A glycine, with no side chain to cover its backbone, lay midway along a helix of the target, an OsmC family peroxiredoxin from Bacteroidota. The starting design, a 66-residue minibinder of three helices, set its second helix against that glycine.

Target sequence: METLQKTTNGVDINRLQGTIKAIEETPSIADFKFSASNRWIDGAYNVSSIKGFFGACQEDASREESFSLIADEPEILLGTNNGPNPTETLLHALASCITTTLVYHAAAKGIPLKSVSSTYEGDLDLHGFLALDLNVDPGFKVIRIKFEIEGEEELSMRQKQRLLDVGRQFSPVHSMISKAVPLEVVLN

Starting binder: DRRRRVRRARRAYLDALARLERLRRRGEDVKEATREVWDAFYAYIDAYGHSPDELAAFMDRITPDL

A model of the two together, with the target as the first chain:
Amino acid sequence: METLQKTTNGVDINRLQGTIKAIEETPSIADFKFSASNRWIDGAYNVSSIKGFFGACQEDASREESFSLIADEPEILLGTNNGPNPTETLLHALASCITTTLVYHAAAKGIPLKSVSSTYEGDLDLHGFLALDLNVDPGFKVIRIKFEIEGEEELSMRQKQRLLDVGRQFSPVHSMISKAVPLEVVLN
Amino acid sequence: DRRRRVRRARRAYLDALARLERLRRRGEDVKEATREVWDAFYAYIDAYGHSPDELAAFMDRITPDL
């Protein structure tokens, strides 16, 4: 229907602005809650389901079916290698979040992008995960990220760095990983 | 004018929210009312129209070096 809609980087600029202004006038629109559920199946294989969310003061009903995300492990970690493992999926979530944030900010500044790509590596020591050494943390010791950014018009290295800095600064997933978010866990 | 359109669209959105809340409190089916709230929300954000100067000014406050 809106084939003549103004977009930059595939982002609807008019709706981006409208959303910002609506939030400025009615701050409760910005209160969002995202949800997921998980079911263990067998061994390393488990499935998460994502469907509803709360936002703009209401529950979303636009998704007729859930998104399903599977987790597994490689065979060396006793899985069936039928899906990425949880730490690999965390790298995907981080990559997706930084990229979307970067692309949206570039679009809002009127900067058309030709390509954005990135690679992610995380170092993990299984002594922690397997509880073989209680002084070893089970999580990634470090995540290394490399970005390549190309504009439709040439961008200086300073401009590329600023885009990346903004992509990191305003990325929810980047924030949760770098600052540790509180977890509240209960057993029912 | 644009201001009047925005005010009307915002009121329609808030009215749709109020209707949805009344149905939820009564335990009634909310599927249609939920869809109507989303339609009103998108009409509300669309009512602001195109204003590239205002978006650029907002972005300049956040990322002035970009």

All structures and outcomes here were computational predictions, untested by experiment. Each mutant was made from the best design so far, called the reference, and compared with it.

The first mutation was F41Y, in helix 2, where binder Phe41 rested against target Ile29 and Ala56. F41Y on the target was a probable wash, and the starting design remained the reference. Tyrosine kept both partners, suggesting that the ring did the work and the hydroxyl added little.

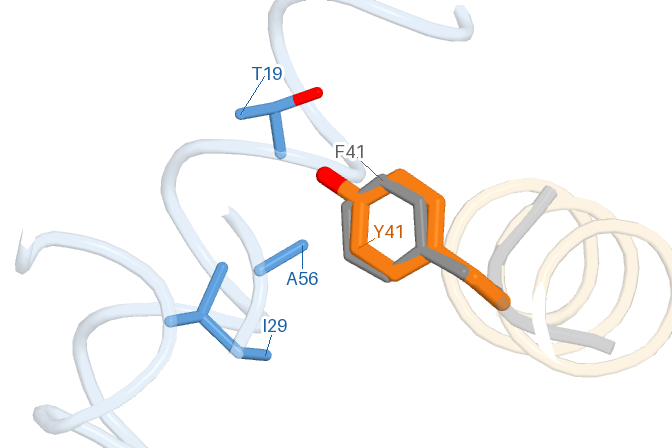
F41Y beside target Ile29 and Ala56, with the old side chain gray, the new one orange and target residues blue. Throughout, dashed lines are the polar contacts of just the one model drawn; the description keeps to bonds found in a majority of the models.

I45G removed a helix 2 side chain that covered target Arg15, Thr19 and the glycine, Gly18. Against the target, it made for a far worse predicted binder. The mutant could not be placed reliably. Glycine facing glycine probably left a cavity, and may also have loosened the binder's helix.

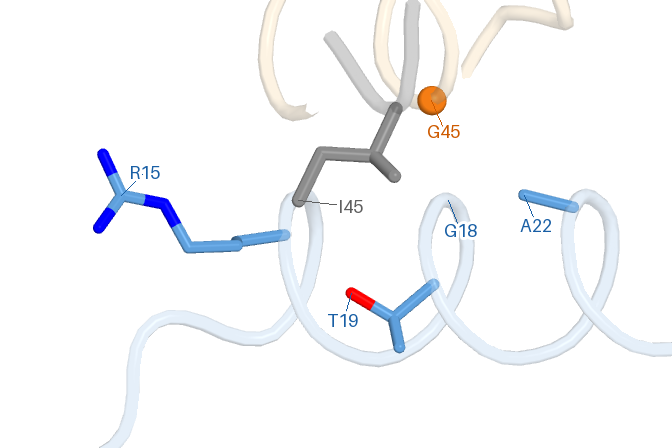
I45G opposite target Arg15, Gly18, Thr19 and Ala22.

L20A, I45V and F58V shrank one side chain in each helix. Binder Leu20 had grazed target Gln58, Ile45 had covered the Gly18 patch, and Phe58 had met target Ile20. In this mutant, predicted binding was enhanced, and it became the reference. Val45 still covered Gly18 and Thr19, Val58 reached Ile20, and Ala20 had no lasting contact. Valine plausibly filled space that glycine could not, but the gain belonged to the three mutations as a set.

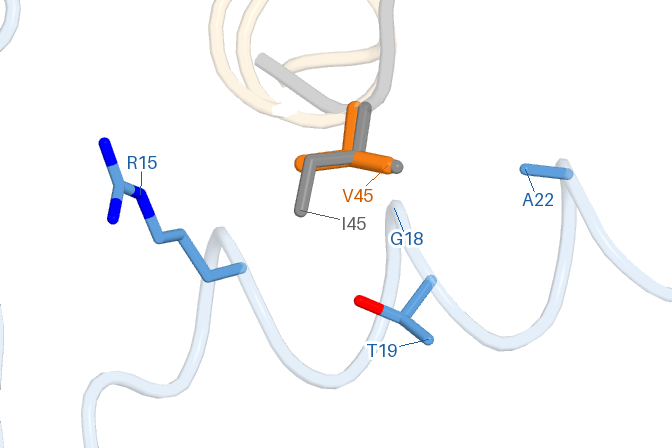
I45V opposite target Arg15, Gly18, Thr19 and Ala22.

Next came R5W, T34H and W38M. Binder Arg5 had no regular partner. In helix 2, Thr34 made a backbone hydrogen bond to target Gln58, while Trp38 lay against target Phe53, Ala56 and Gln58 and hydrogen-bonded to Asp60. The prediction, in summary, was a large setback. Trp5 stayed unengaged and His34 met target Gln58 and Ala61, but Met38 only brushed Gln58. Losing the broad indole ring from this target loop was the likeliest cause.

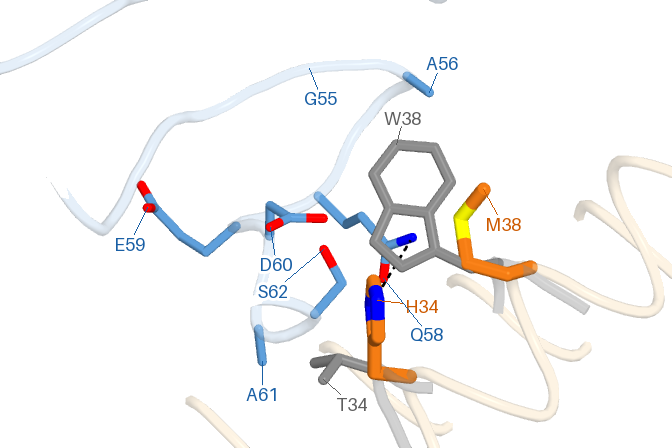
T34H and W38M along the target loop from Gly55 to Ser62.

V37L, Y44K and E54L changed binder Val37, which touched target Gln58, Tyr44, which leaned on target Ala22, and Glu54, which formed a salt bridge with target Lys21. On the target, this was a probable severe impairment. No dependable pose emerged. Adding a lysine and removing an acid may have made the binder too positive near Lys21.

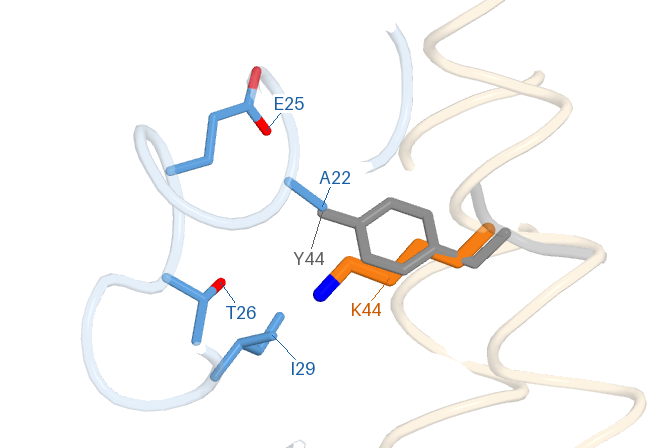
Y44K near target Ala22, Glu25, Thr26 and Ile29.

L66W enlarged the binder's terminal residue, which nestled among target His105, Lys109, Ile111, Arg162 and Leu163. It made for an essentially unchanged binder in the prediction and was not kept. Tryptophan traded His105 for Gln159 and retained the rest, so this edge apparently had room for bulk without rewarding it.

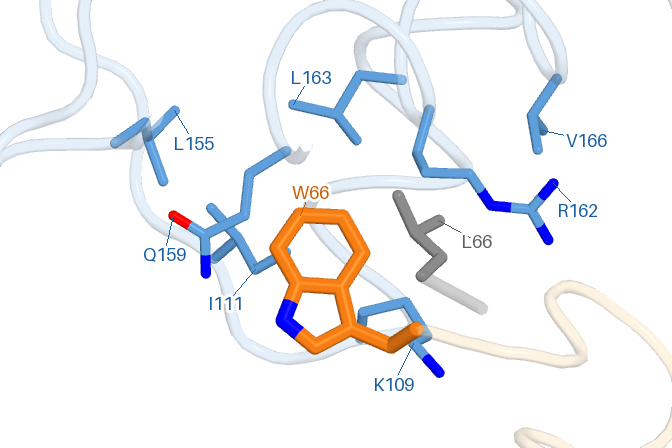
L66W among target Lys109, Ile111, Gln159, Arg162 and Leu163.

V37R, R61L and I62L followed. Binder Val37 adjoined target Gln58, and in helix 3, Arg61 paired with target Glu24 while Ile62 touched target Phe170. Modelled binding was greatly diminished. With no trustworthy placement, the cause stayed open; crowding by Arg37 and loss of the salt bridge were both candidates.

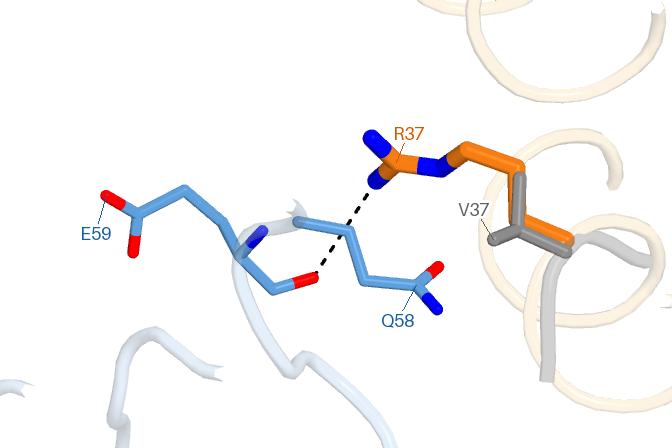
V37R beside target Gln58 and Glu59.

F41N put a small amide where the binder's ring met target Ile29 and Ala56. The computed result was a major setback. The binder found no settled position. Since tyrosine had been tolerated, this nonpolar patch seemed to need a large, ring-like surface that asparagine could not supply.

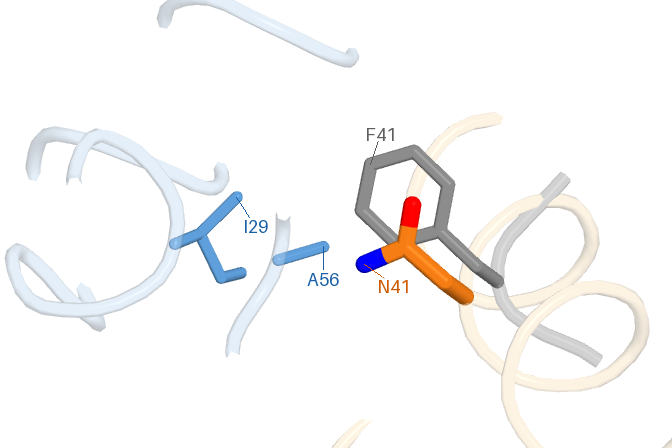
F41N facing target Ile29 and Ala56.

V37E, W38F and A56S altered binder Val37 and Trp38, both on the target loop around Gln58, and binder Ala56, which had no consistent partner. The trio on the target was a probable impairment. Glu37 still touched Gln58 and Ser56 stayed free, but Phe38 met only target Ser62. As with methionine, the replacement probably lacked tryptophan's reach, and it could not donate the hydrogen bond to Asp60.

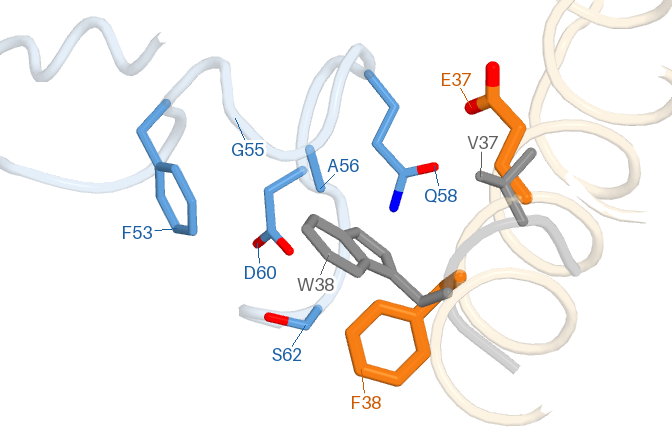
W38F and V37E near target Phe53, Ala56, Gln58, Asp60 and Ser62.

R10T, H50M and M59W came together. Binder Arg10 had touched target Glu25 and hydrogen-bonded to Thr26, His50 had met target Asn14, and Met59 had lain against target His105, Ala108 and Lys109. Against the target, they made for a much worse predicted binder. No reliable complex formed. Lost polar contacts or an oversized Trp59 could have been responsible, but the effects were not separable.

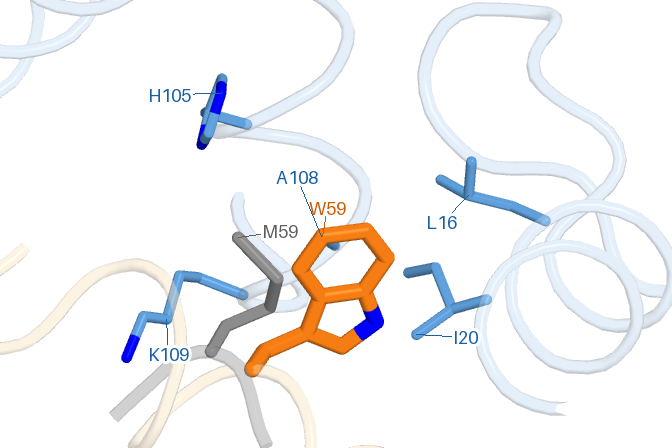
M59W among target Leu16, Ile20, His105, Ala108 and Lys109.

M59F changed only that helix 3 methionine, beside target His105, Ala108 and Lys109. The mutant's predicted binding was enhanced, and it became the reference. Phe59 kept those partners and added target Ile20. A flat, rigid ring probably bridged the neighboring target helices better than flexible methionine.

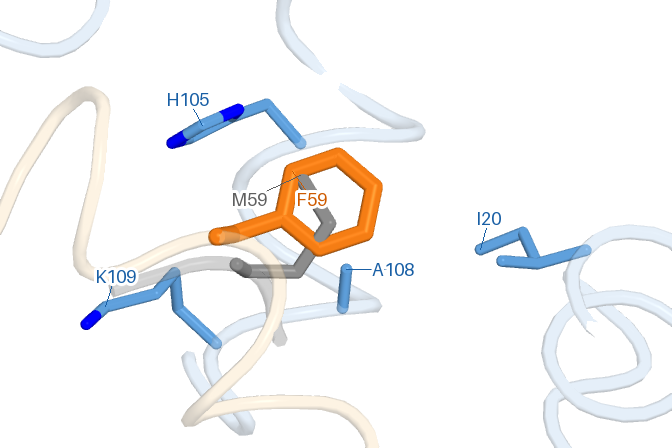
M59F among target Ile20, His105, Ala108 and Lys109.

Y48L, H50I and A56G were tried next. Binder Tyr48 covered target Gly18, Lys21 and Ala22; His50, in a loop, touched target Lys6 and Ile13 and hydrogen-bonded to Asn14; binder Ala56 skimmed target Ala108 and Lys109. In sum, they were a large predicted setback. Leu48 retained its neighbors, whereas Ile50 and Gly56 held none steadily. The lost histidine contacts, or a helix 3 loosened by glycine, might explain it.

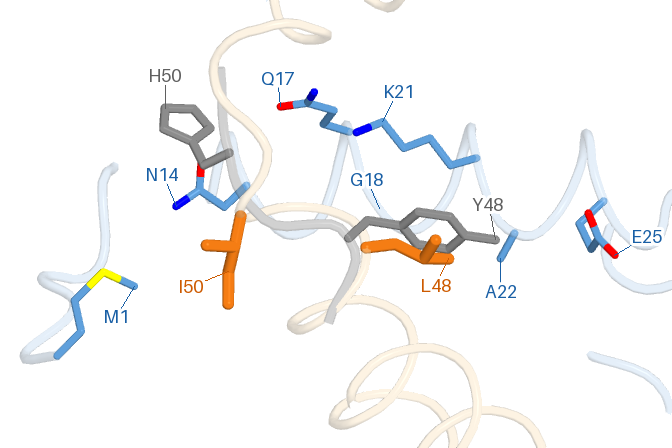
Y48L and H50I near target Asn14, Gln17, Gly18, Lys21 and Ala22.

A20L restored the original leucine in helix 1, where binder Ala20 had no persistent target contact. A20L on the target was a probable impairment, so alanine stayed. Leu20 again only grazed target Gln58. This single reversal supported the small residue, although the contacts did not clearly explain why.

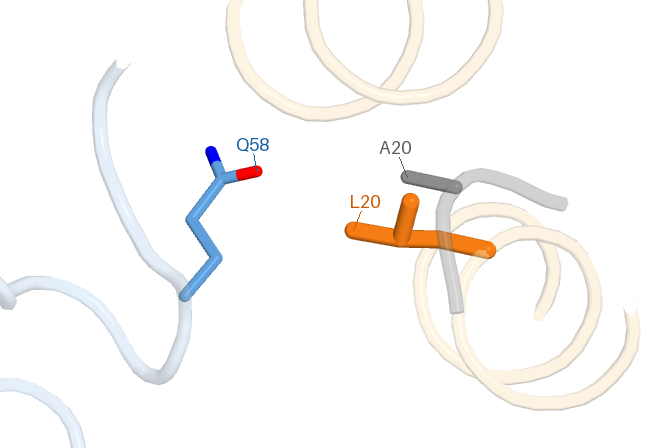
A20L beside target Gln58.

T34Q, R35Y and D65W replaced binder Thr34, which touched target Asp60, Arg35, then without a steady partner, and the tail's Asp65, salt-bridged to target Arg162. They made for a far worse binder in the prediction. Yet each found contacts on the target: Gln34 with Gln58 and Glu59, Tyr35 with Ala61, and Trp65 with Val166 and Gln169. These perhaps failed to repay the lost charge pair and the contacts that binder Ile62 and Thr63 gave up with target His105.

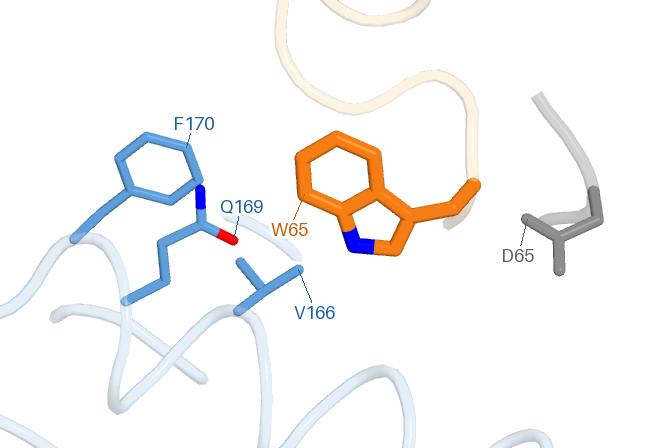
D65W near target Val166, Gln169 and Phe170, with the old binder laid onto the new pose.

V58F returned the starting ring to helix 3, where binder Val58 no longer touched the target consistently. Computed binding was enhanced, and this mutant became the reference. Phe58 reached target Ile20, probably extending the nonpolar cover given by Phe59. The earlier F58V may therefore have been a passenger among helpful mutations.

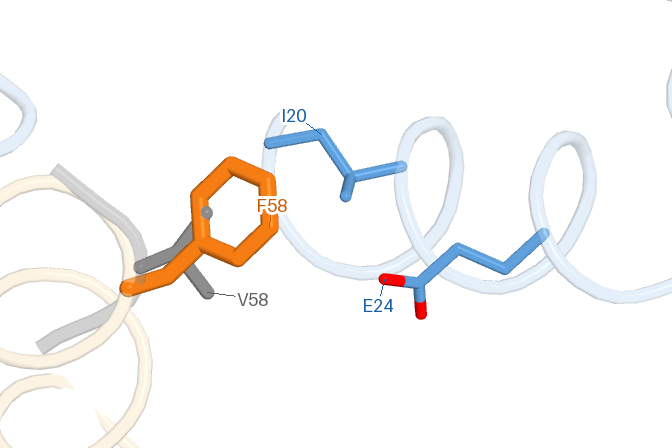
V58F beside target Ile20 and Glu24.

D46E, Y48F and L55V altered binder Asp46, which lay against and salt-bridged target Arg15, Tyr48, over the Gly18 patch, and Leu55, which spanned target Gln17 and Ala108. Overall, the prediction was a setback. Glu46 kept the salt bridge and Phe48 its neighbors, but Val55 met target Ile13, Asn14 and Gln17 and left Ala108. Binder Ser51 also lost its backbone hydrogen bond to Gln17. Together, these conservative mutations may have shifted the turn into helix 3.

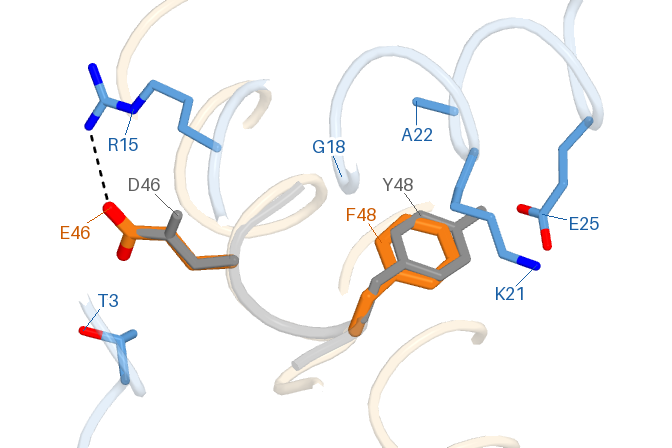
Y48F and D46E near target Arg15, Gly18, Lys21 and Ala22.

The best design was thus the V58F mutant, which differed from the start by L20A, I45V and M59F. It was predicted to be far better than the start, with a confidently modelled interface.

Final binder: DRRRRVRRARRAYLDALARAERLRRRGEDVKEATREVWDAFYAYVDAYGHSPDELAAFFDRITPDL

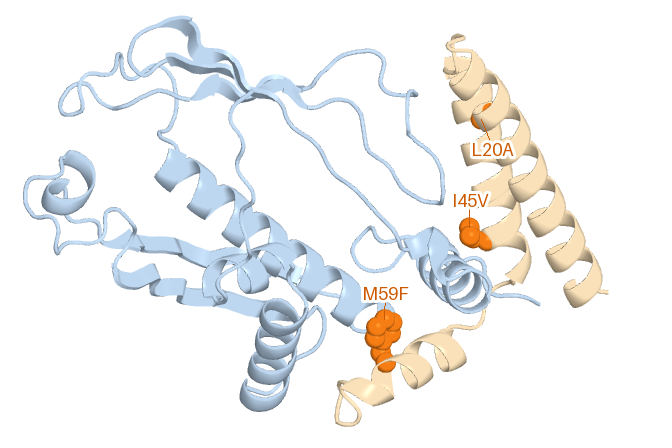
The final complex, with the target pale blue, the binder pale orange and the side chains changed by L20A, I45V and M59F as orange spheres.

The predictions favored a binder whose helix 2 offered an aromatic ring at 41 for target Ile29 and Ala56, a branched nonpolar residue at 45 over target Gly18, and probably tryptophan at 38 for the target loop. They favored phenylalanines at binder 58 and 59 around target Ile20, and alanine over leucine at binder 20, while 66 accepted leucine or tryptophan. Less directly, the combined mutants argued for keeping binder Val37, His50 and Leu55, and the acids at 54 and 65 facing target Lys21 and Arg162. The clearest things to avoid were glycine at binder 45 and a small polar residue at 41.